Biochemist: The target is 4-oxalocrotonate tautomerase from Burkholderiales, and the binder is a nanobody.

Target sequence: MPLTRISAPRHLPHAKVKALADAAQEALVSTCNVPPNDLFQLLARFDAEEMILDPTFGGVRRSLDACIVEITFLQGRTDEQKRQLYKQLTARAVEAGFRPDDVMIALVENSRMDWSLGHGVAYADHVQSSKQAES

Starting nanobody: EVQLQASGGGLVQPGGSLRLSCAASGIVSNIKDMSWYRQAPGKQREVVATILKTGVKIYQDSVEGRFTISRDMAKNTVYLQMNSLKPEDTAVYFCNALTRTRSPSEYWGQGTQVTVSS

Computed backbone of the complex, before any changes:
């Protein structure tokens, strides 16, 4: 059950930011065994003075259009699944008009005990255990 | 609705080649991309190659340079040309279509067995 957070510059068209969100979900579905309807996304827009990204860190040349895609999901994905996630997400974002250098991806892995889907109940305590996060 | 028909599996020696086919029928205009997945015994299913609606191709690192995904638009068929096959390529291969329409948004073909063995 991934939670996707996208941080984008305010000057980008809403449709372009939505297309990046779609690219993230499609990549998760394709590479990480995420059901297509398992969709939780937050899209945040920042004024220029509130989004400060190093323009060259890691040998990547970021423009003022650079976005961050942060995904929190259950542990158990392999290194190869993560490599494919980065490849697929970036390729799909490029189709939507992004430069590949403008798509930064960060993953946060956790366990079923680190989620409460609501009602104050730990996800680990749900009657029907999901195997989605156990690659 | 989309239906996928996969074929072309078989037994081949290491270094050999196979070509898989996946014919799509039904409401194919809604397909955003098509992929080949594989699942070896005891392992999770993994994406091997994807072709996007624009023709952009994405490969798993372990098959890049050996496998080629391609598409015949007139036949609504996607192919996976598998060259220089290795024993670790042994798996059931599945084709997949992803759509951005109502529900469901993902469609699977039946598996086809590929076995690479001397």
């Amino acid at each position: 059950m991934p939670l996707t957070r996208i941080s984008a510059p305010r000057h980008l068209p809403h449709a372009k930011v939505k297309a990046l969100a779609d690219a993230a979900q499609e990549a998760l579905v394709s590479t990480c065994n995420v059901p297509p309807n398992d969709l939780f996304q937050l899209l945040a827009r920042f004024d220029a003075e509130e989004m400060i990204l190093d323009p060259t860190f890691g040998g990547v040349r970021r423009s003022l259009d650079a976005c961050i895609v942060e995904i929190t999901f259950l542990q158990g994905r392999t290194d190869e699944q993560k490599r494919q996630l980065y490849k697929q997400l970036t390729a799909r974002a490029v189709e939507a008009g992004f430069r590949p250098d403008d798509v930064m991806i960060a993953l946060v892995e956790n366990s079923r005990m680190d989620w409460s889907l609501g009602h104050g109940v730990a996800y680990a305590d749900h009657v029907q255990s999901s195997k989605q996060a156990e690659s | 609705e989309v239906q996928l028909q996969a074929s072309g599996g078989g037994l081949v020696q290491p270094g050999g080649s196979l070509r898989l086919s996946c014919a799509a029928s039904g409401i194919v205009s809604n397909i955003k991309d098509m992929s080949w997945y594989r699942q070896a015994p005891g392992k999770q299913r993994e994406v091997v190659a994807t072709i996007l609606k624009t023709g952009v191709k994405i490969y798993q690192d372990s098959v890049e340079g050996r496998f080629t995904i391609s598409r015949d638009m007139a036949k609504n068929t996607v192919y996976l040309q598998m060259n220089s096959l290795k024993p670790e390529d042994t798996a059931v291969y599945f084709c997949n279509a992803l759509t951005r329409t109502r529900s469901p948004s993902e469609y699977w073909g039946q598996g086809t067995q590929v076995t690479v063995s001397s």

Numbering is sequential along each chain. Where is the site?

Structural biologist: Mostly on the target's helices, around E26 to T31 and E80 to E95, plus a loop carrying P36. Both structures and outcomes here come from computation, not measurement. Each candidate is compared with the working design, the best so far.

Biochemist: What comes of L52V/R100K, in CDR2 and CDR3?

Structural biologist: It underperforms in silico. Leucine rests against target R92 and E95, but the shorter valine holds no contact. Neither side chain at binder position 100 engages steadily, so lost packing is the likelier cause, though the pair doesn't isolate it.

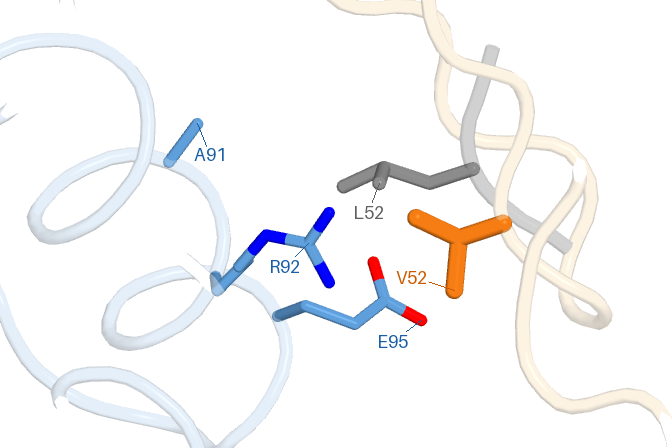
L52V beside target A91, R92 and E95, with the old side chain gray, the new one orange and target residues blue. Each close-up shows one of several predicted models, with close polar atoms joined by dashes; the text counts only contacts that most of the models share.

Biochemist: And L98Q/S105Y, both in CDR3?

Structural biologist: The modelled interaction is about as strong. Glutamine trades leucine's packing on target E26 for a hydrogen bond to target S30. Tyrosine covers target V29 and P36, where serine only grazes P36. Gains and losses may cancel, and neither mutation stays.

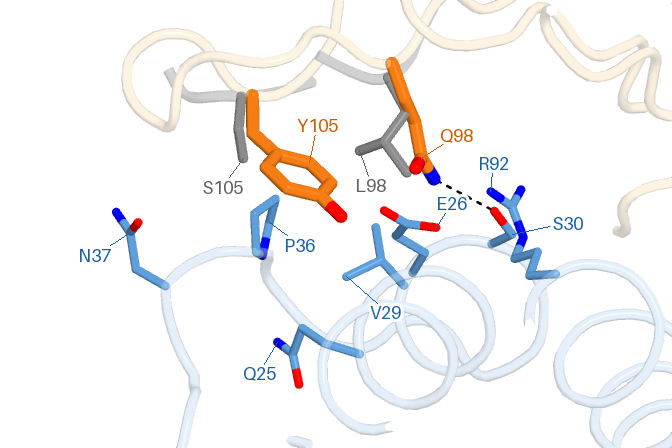
L98Q/S105Y with target E26, V29, S30 and P36.

Biochemist: What about V56A in CDR2?

Structural biologist: It performs much the same in silico. Alanine settles against target E95, which valine only skims, while binder T54 loses its packing there. The working design stands.

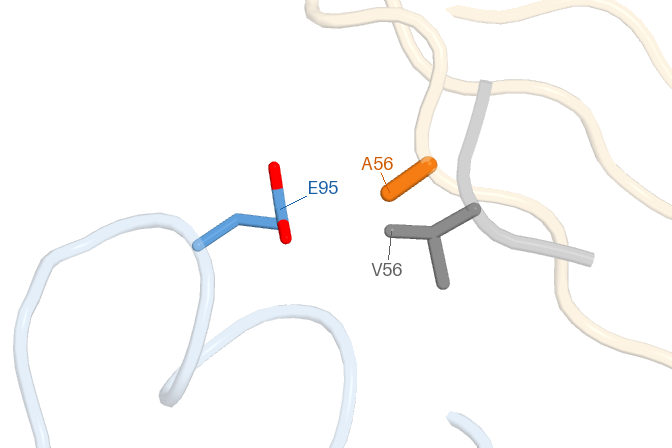
V56A near target E95.

Biochemist: And I58V, in the same loop?

Structural biologist: No real change is predicted, so isoleucine stays. Packing shifts from target Q88 and A91 to K87 and Q88, and binder L52 picks up A91, perhaps compensating.

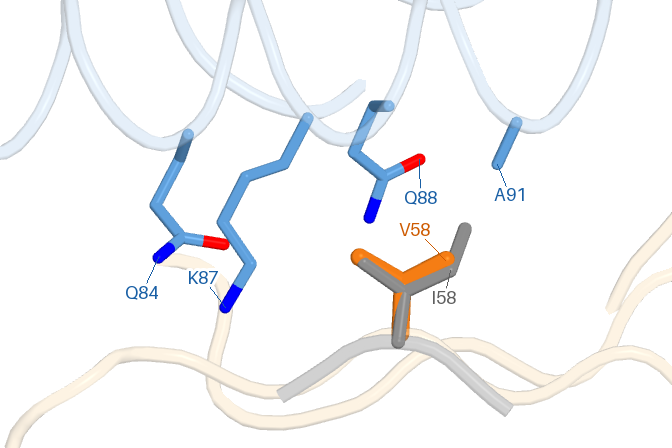
I58V with target K87, Q88 and A91.

Biochemist: How does L52G fare?

Structural biologist: The modelled interaction gets much weaker. Glycine has no side chain to lay against target R92 and E95, and binder L98 also loses target E26. Leucine's fit against the hydrocarbon stems of those charged residues seems important.

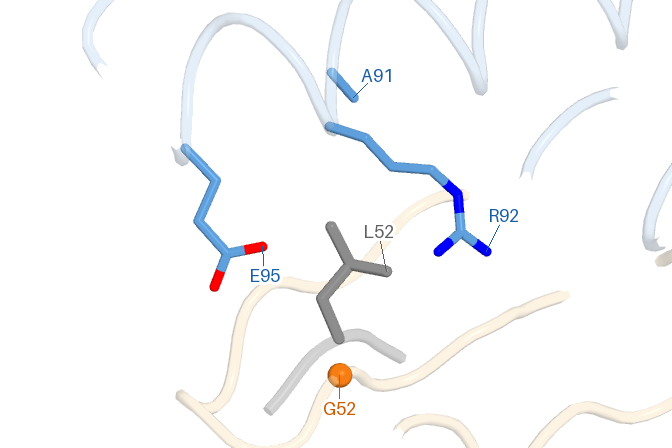
L52G opposite target A91, R92 and E95.

Biochemist: What does T54N/E106Q do, in CDR2 and CDR3?

Structural biologist: It outperforms in silico and becomes the working design. Like threonine, asparagine lies against target E95, but the hydrogen bond now involves backbone. Glutamine drops glutamate's charge and adds target V29 to the contact with P36, while binder L52 gains target A91. A neutral group may suit that nonpolar patch, but neither mutation can take the credit alone.

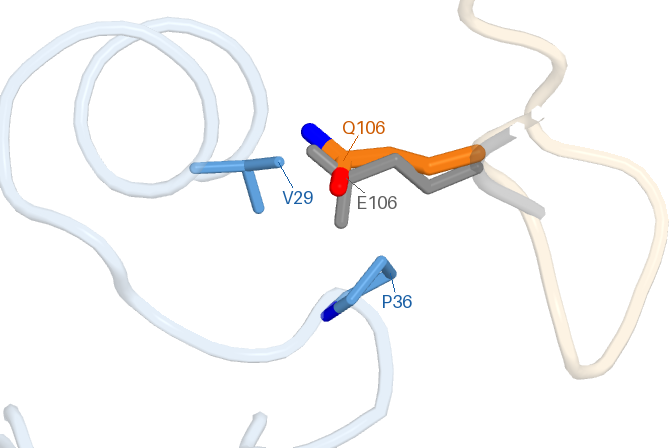
E106Q beside target V29 and P36.

Biochemist: And L52Y?

Structural biologist: This candidate underperforms by a wide margin in silico. Tyrosine keeps leucine's contacts with target A91, R92 and E95 and adds a hydrogen bond to target Q88. However, binder N54 loses its backbone hydrogen bond to target E95, and binder Y59 and E64 lose their bonds to target K87. The ring probably crowds its neighbours out of position.

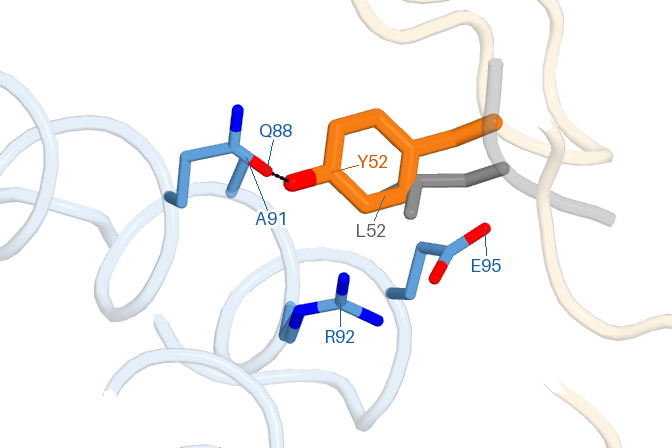
L52Y among target Q88, A91, R92 and E95.

Biochemist: What happens with S103K in CDR3?

Structural biologist: The modelled interaction holds level. Serine brushes target N37, whereas the longer lysine reaches target L39. That peripheral contact brings no evident benefit, so serine remains.

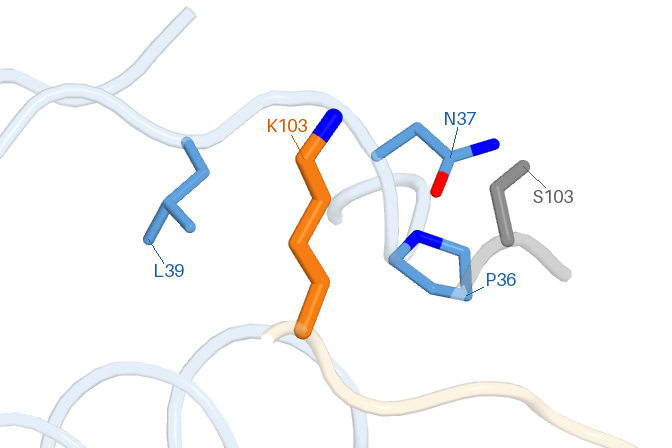
S103K near target N37 and L39, with the old binder laid onto the new pose.

Biochemist: And R100H, nearby?

Structural biologist: It ties in silico and isn't kept. Arginine only skims target E26 in this design, and histidine makes no lasting contact, so there seems little to lose.

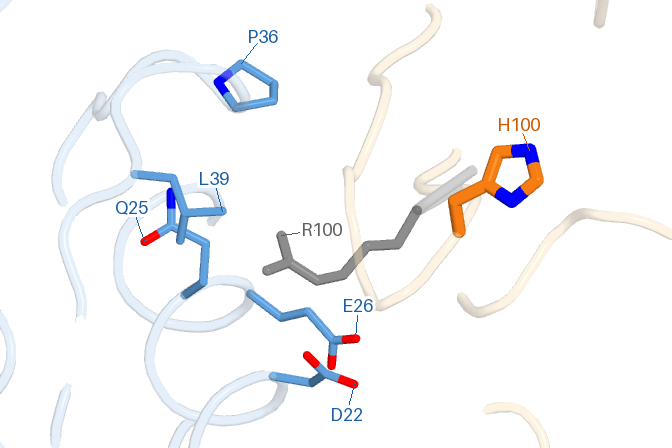
R100H with target D22, Q25 and E26.

Biochemist: How about D33S in CDR1?

Structural biologist: The modelled interaction gets stronger, and the mutation joins the working design. Aspartate's salt bridge to target R92 becomes a serine hydrogen bond, and binder T50 gains packing on target Q88. In the starting model the aspartate also lies near acidic target E26, so a neutral partner for R92 may fit this mixed-charge surface better.

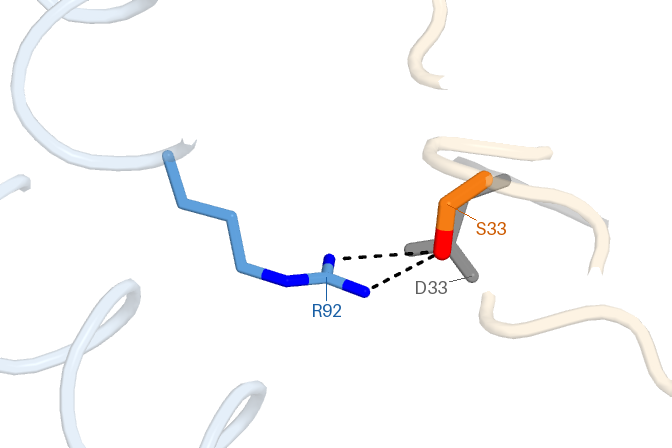
D33S beside target R92.

Biochemist: What follows from I58S/Y59E in CDR2?

Structural biologist: It underperforms severely in silico, and no reliable bound arrangement emerges. In the working design, isoleucine lies across target K87, Q88 and A91, and tyrosine makes backbone hydrogen bonds to target Q84 and K87. Losing nonpolar bulk or adding charge could unsettle that stretch, but the new contacts can't be read.

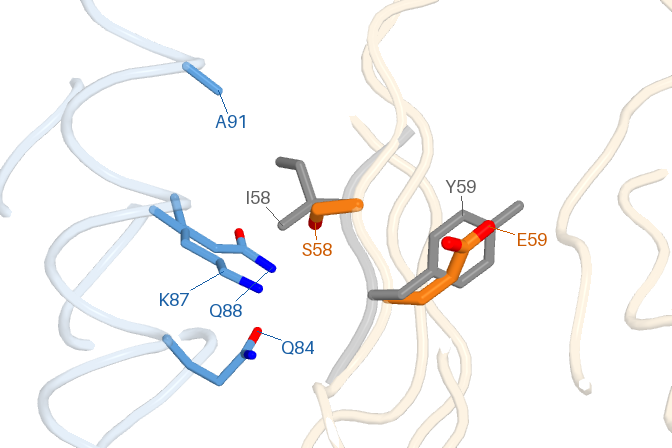
I58S/Y59E laid onto the earlier design's pose, with target Q84, K87, Q88 and A91.

Biochemist: And P104L in CDR3?

Structural biologist: It outperforms in silico and is carried forward. Proline just grazes target P36, while leucine spreads over target Q25, E26, V29 and P36, although binder Q106 gives up V29. The longer hydrophobic side chain plausibly buries this partly nonpolar patch more fully.

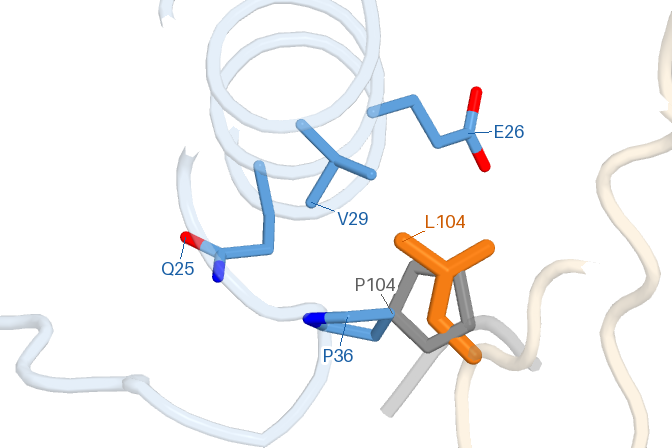
P104L with target Q25, E26, V29 and P36.

Biochemist: What of N30K/M34T in CDR1?

Structural biologist: Predicted strength hardly moves. Neither position engages the target steadily before or after, and both mutations are left behind.

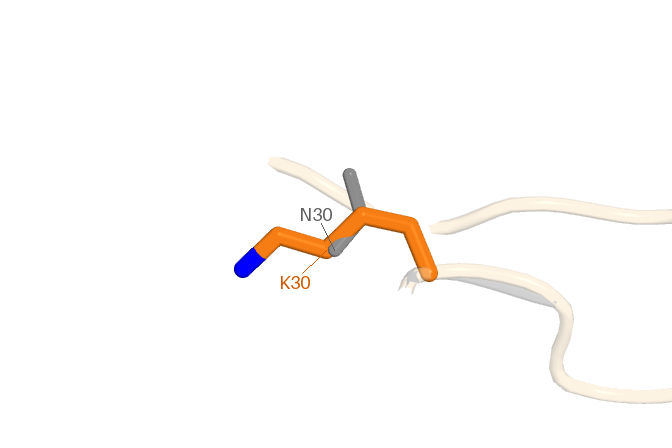
N30K, with no target residue close enough to draw.

Biochemist: And Y59Q in CDR2?

Structural biologist: It comes out even in silico, so tyrosine stays. The backbone hydrogen bond to target Q84 survives, while the one to target K87 goes, along with binder E64's salt bridge to K87. The ring appears dispensable, though the contacts don't explain why those losses cost so little.

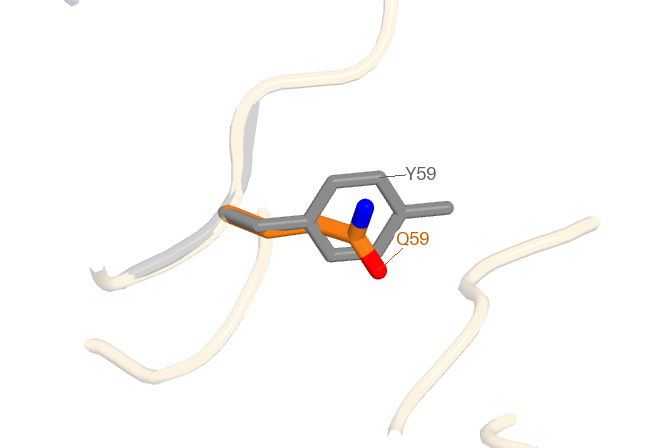
Y59Q, with no target residue close enough to draw.

Biochemist: How does T50S do, also in CDR2?

Structural biologist: The modelled interaction is essentially unchanged. Serine keeps the hydrogen bond to target Q88 but loses threonine's packing there, and binder I58 slips off target K87. A hydroxyl seems sufficient, but threonine is retained.

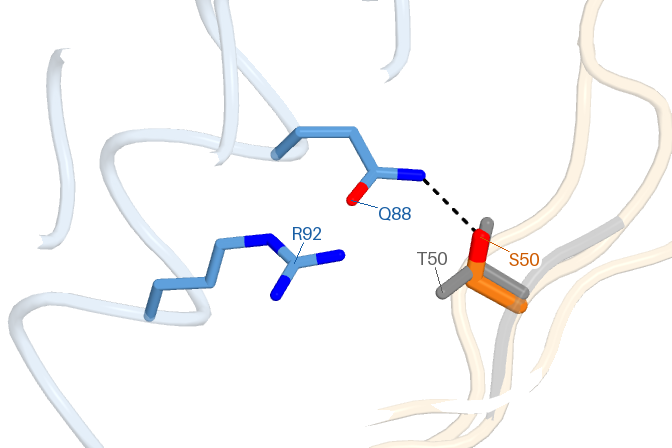
T50S near target Q88 and R92.

Biochemist: And K32L in CDR1?

Structural biologist: It matches the working design in silico without replacing it. Lysine's salt bridge to target E26 gives way to leucine packing on that residue, apparently a fair exchange.

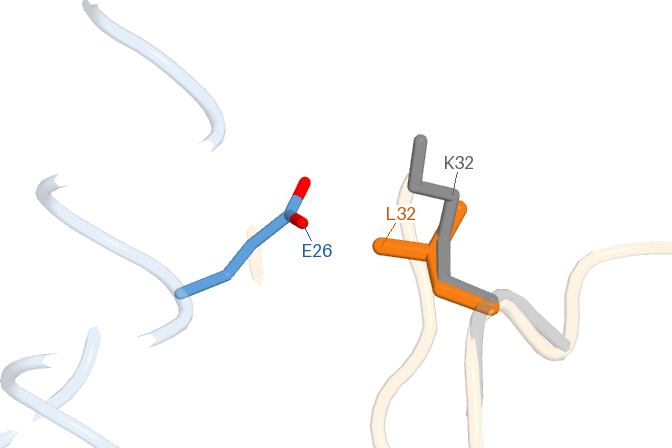
K32L beside target E26.

Biochemist: What about R100K alone?

Structural biologist: The modelled interaction is neither stronger nor weaker, and arginine stays. By now it forms salt bridges to target D22 and E26, though close to the like-charged target K18. Lysine keeps only the D22 bridge. This tolerance points to valine as the trouble in L52V/R100K, although the background differs.

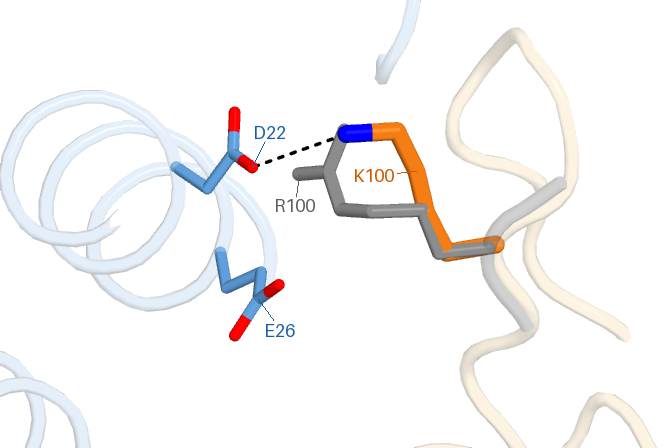
R100K with target D22 and E26.

Biochemist: Which design is best overall?

Structural biologist: The one carrying D33S/T54N/P104L/E106Q. It far outperforms the starting nanobody in silico, with a confidently predicted interface.

Final sequence: EVQLQASGGGLVQPGGSLRLSCAASGIVSNIKSMSWYRQAPGKQREVVATILKNGVKIYQDSVEGRFTISRDMAKNTVYLQMNSLKPEDTAVYFCNALTRTRSLSQYWGQGTQVTVSS

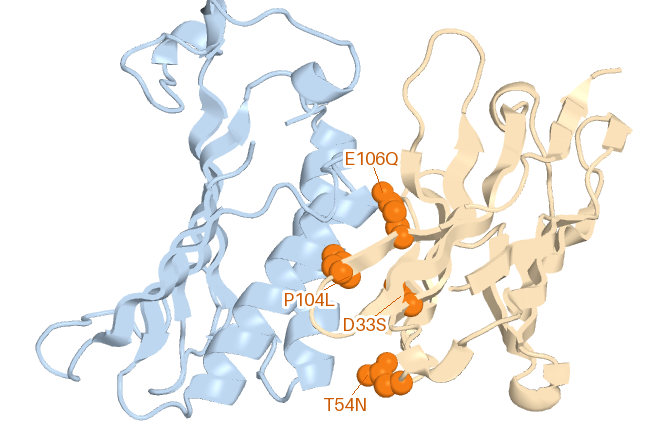
The final complex, with the target pale blue, the binder pale orange and side chains that differ from the start as orange spheres.

Biochemist: So what does this target want from a binder?

Structural biologist: The predictions favor well-fitted hydrophobic side chains: leucine at binder position 52 against target A91, R92 and E95, and leucine at binder position 104 over target Q25, E26, V29 and P36. Binder position 58 takes isoleucine or valine against target K87 and Q88.

Around these, they favor neutral polar groups: serine at binder position 33 for target R92, and a hydroxyl at binder position 50 for target Q88. Binder N54 and Q106, facing target E95 and P36, are supported only as a pair. The salt bridges from binder K32 and R100 tolerate change, and extra contacts alone promise little.

The changes to avoid, by these predictions, are shrinking binder L52, swapping it for a bulky ring, and combining I58S with Y59E.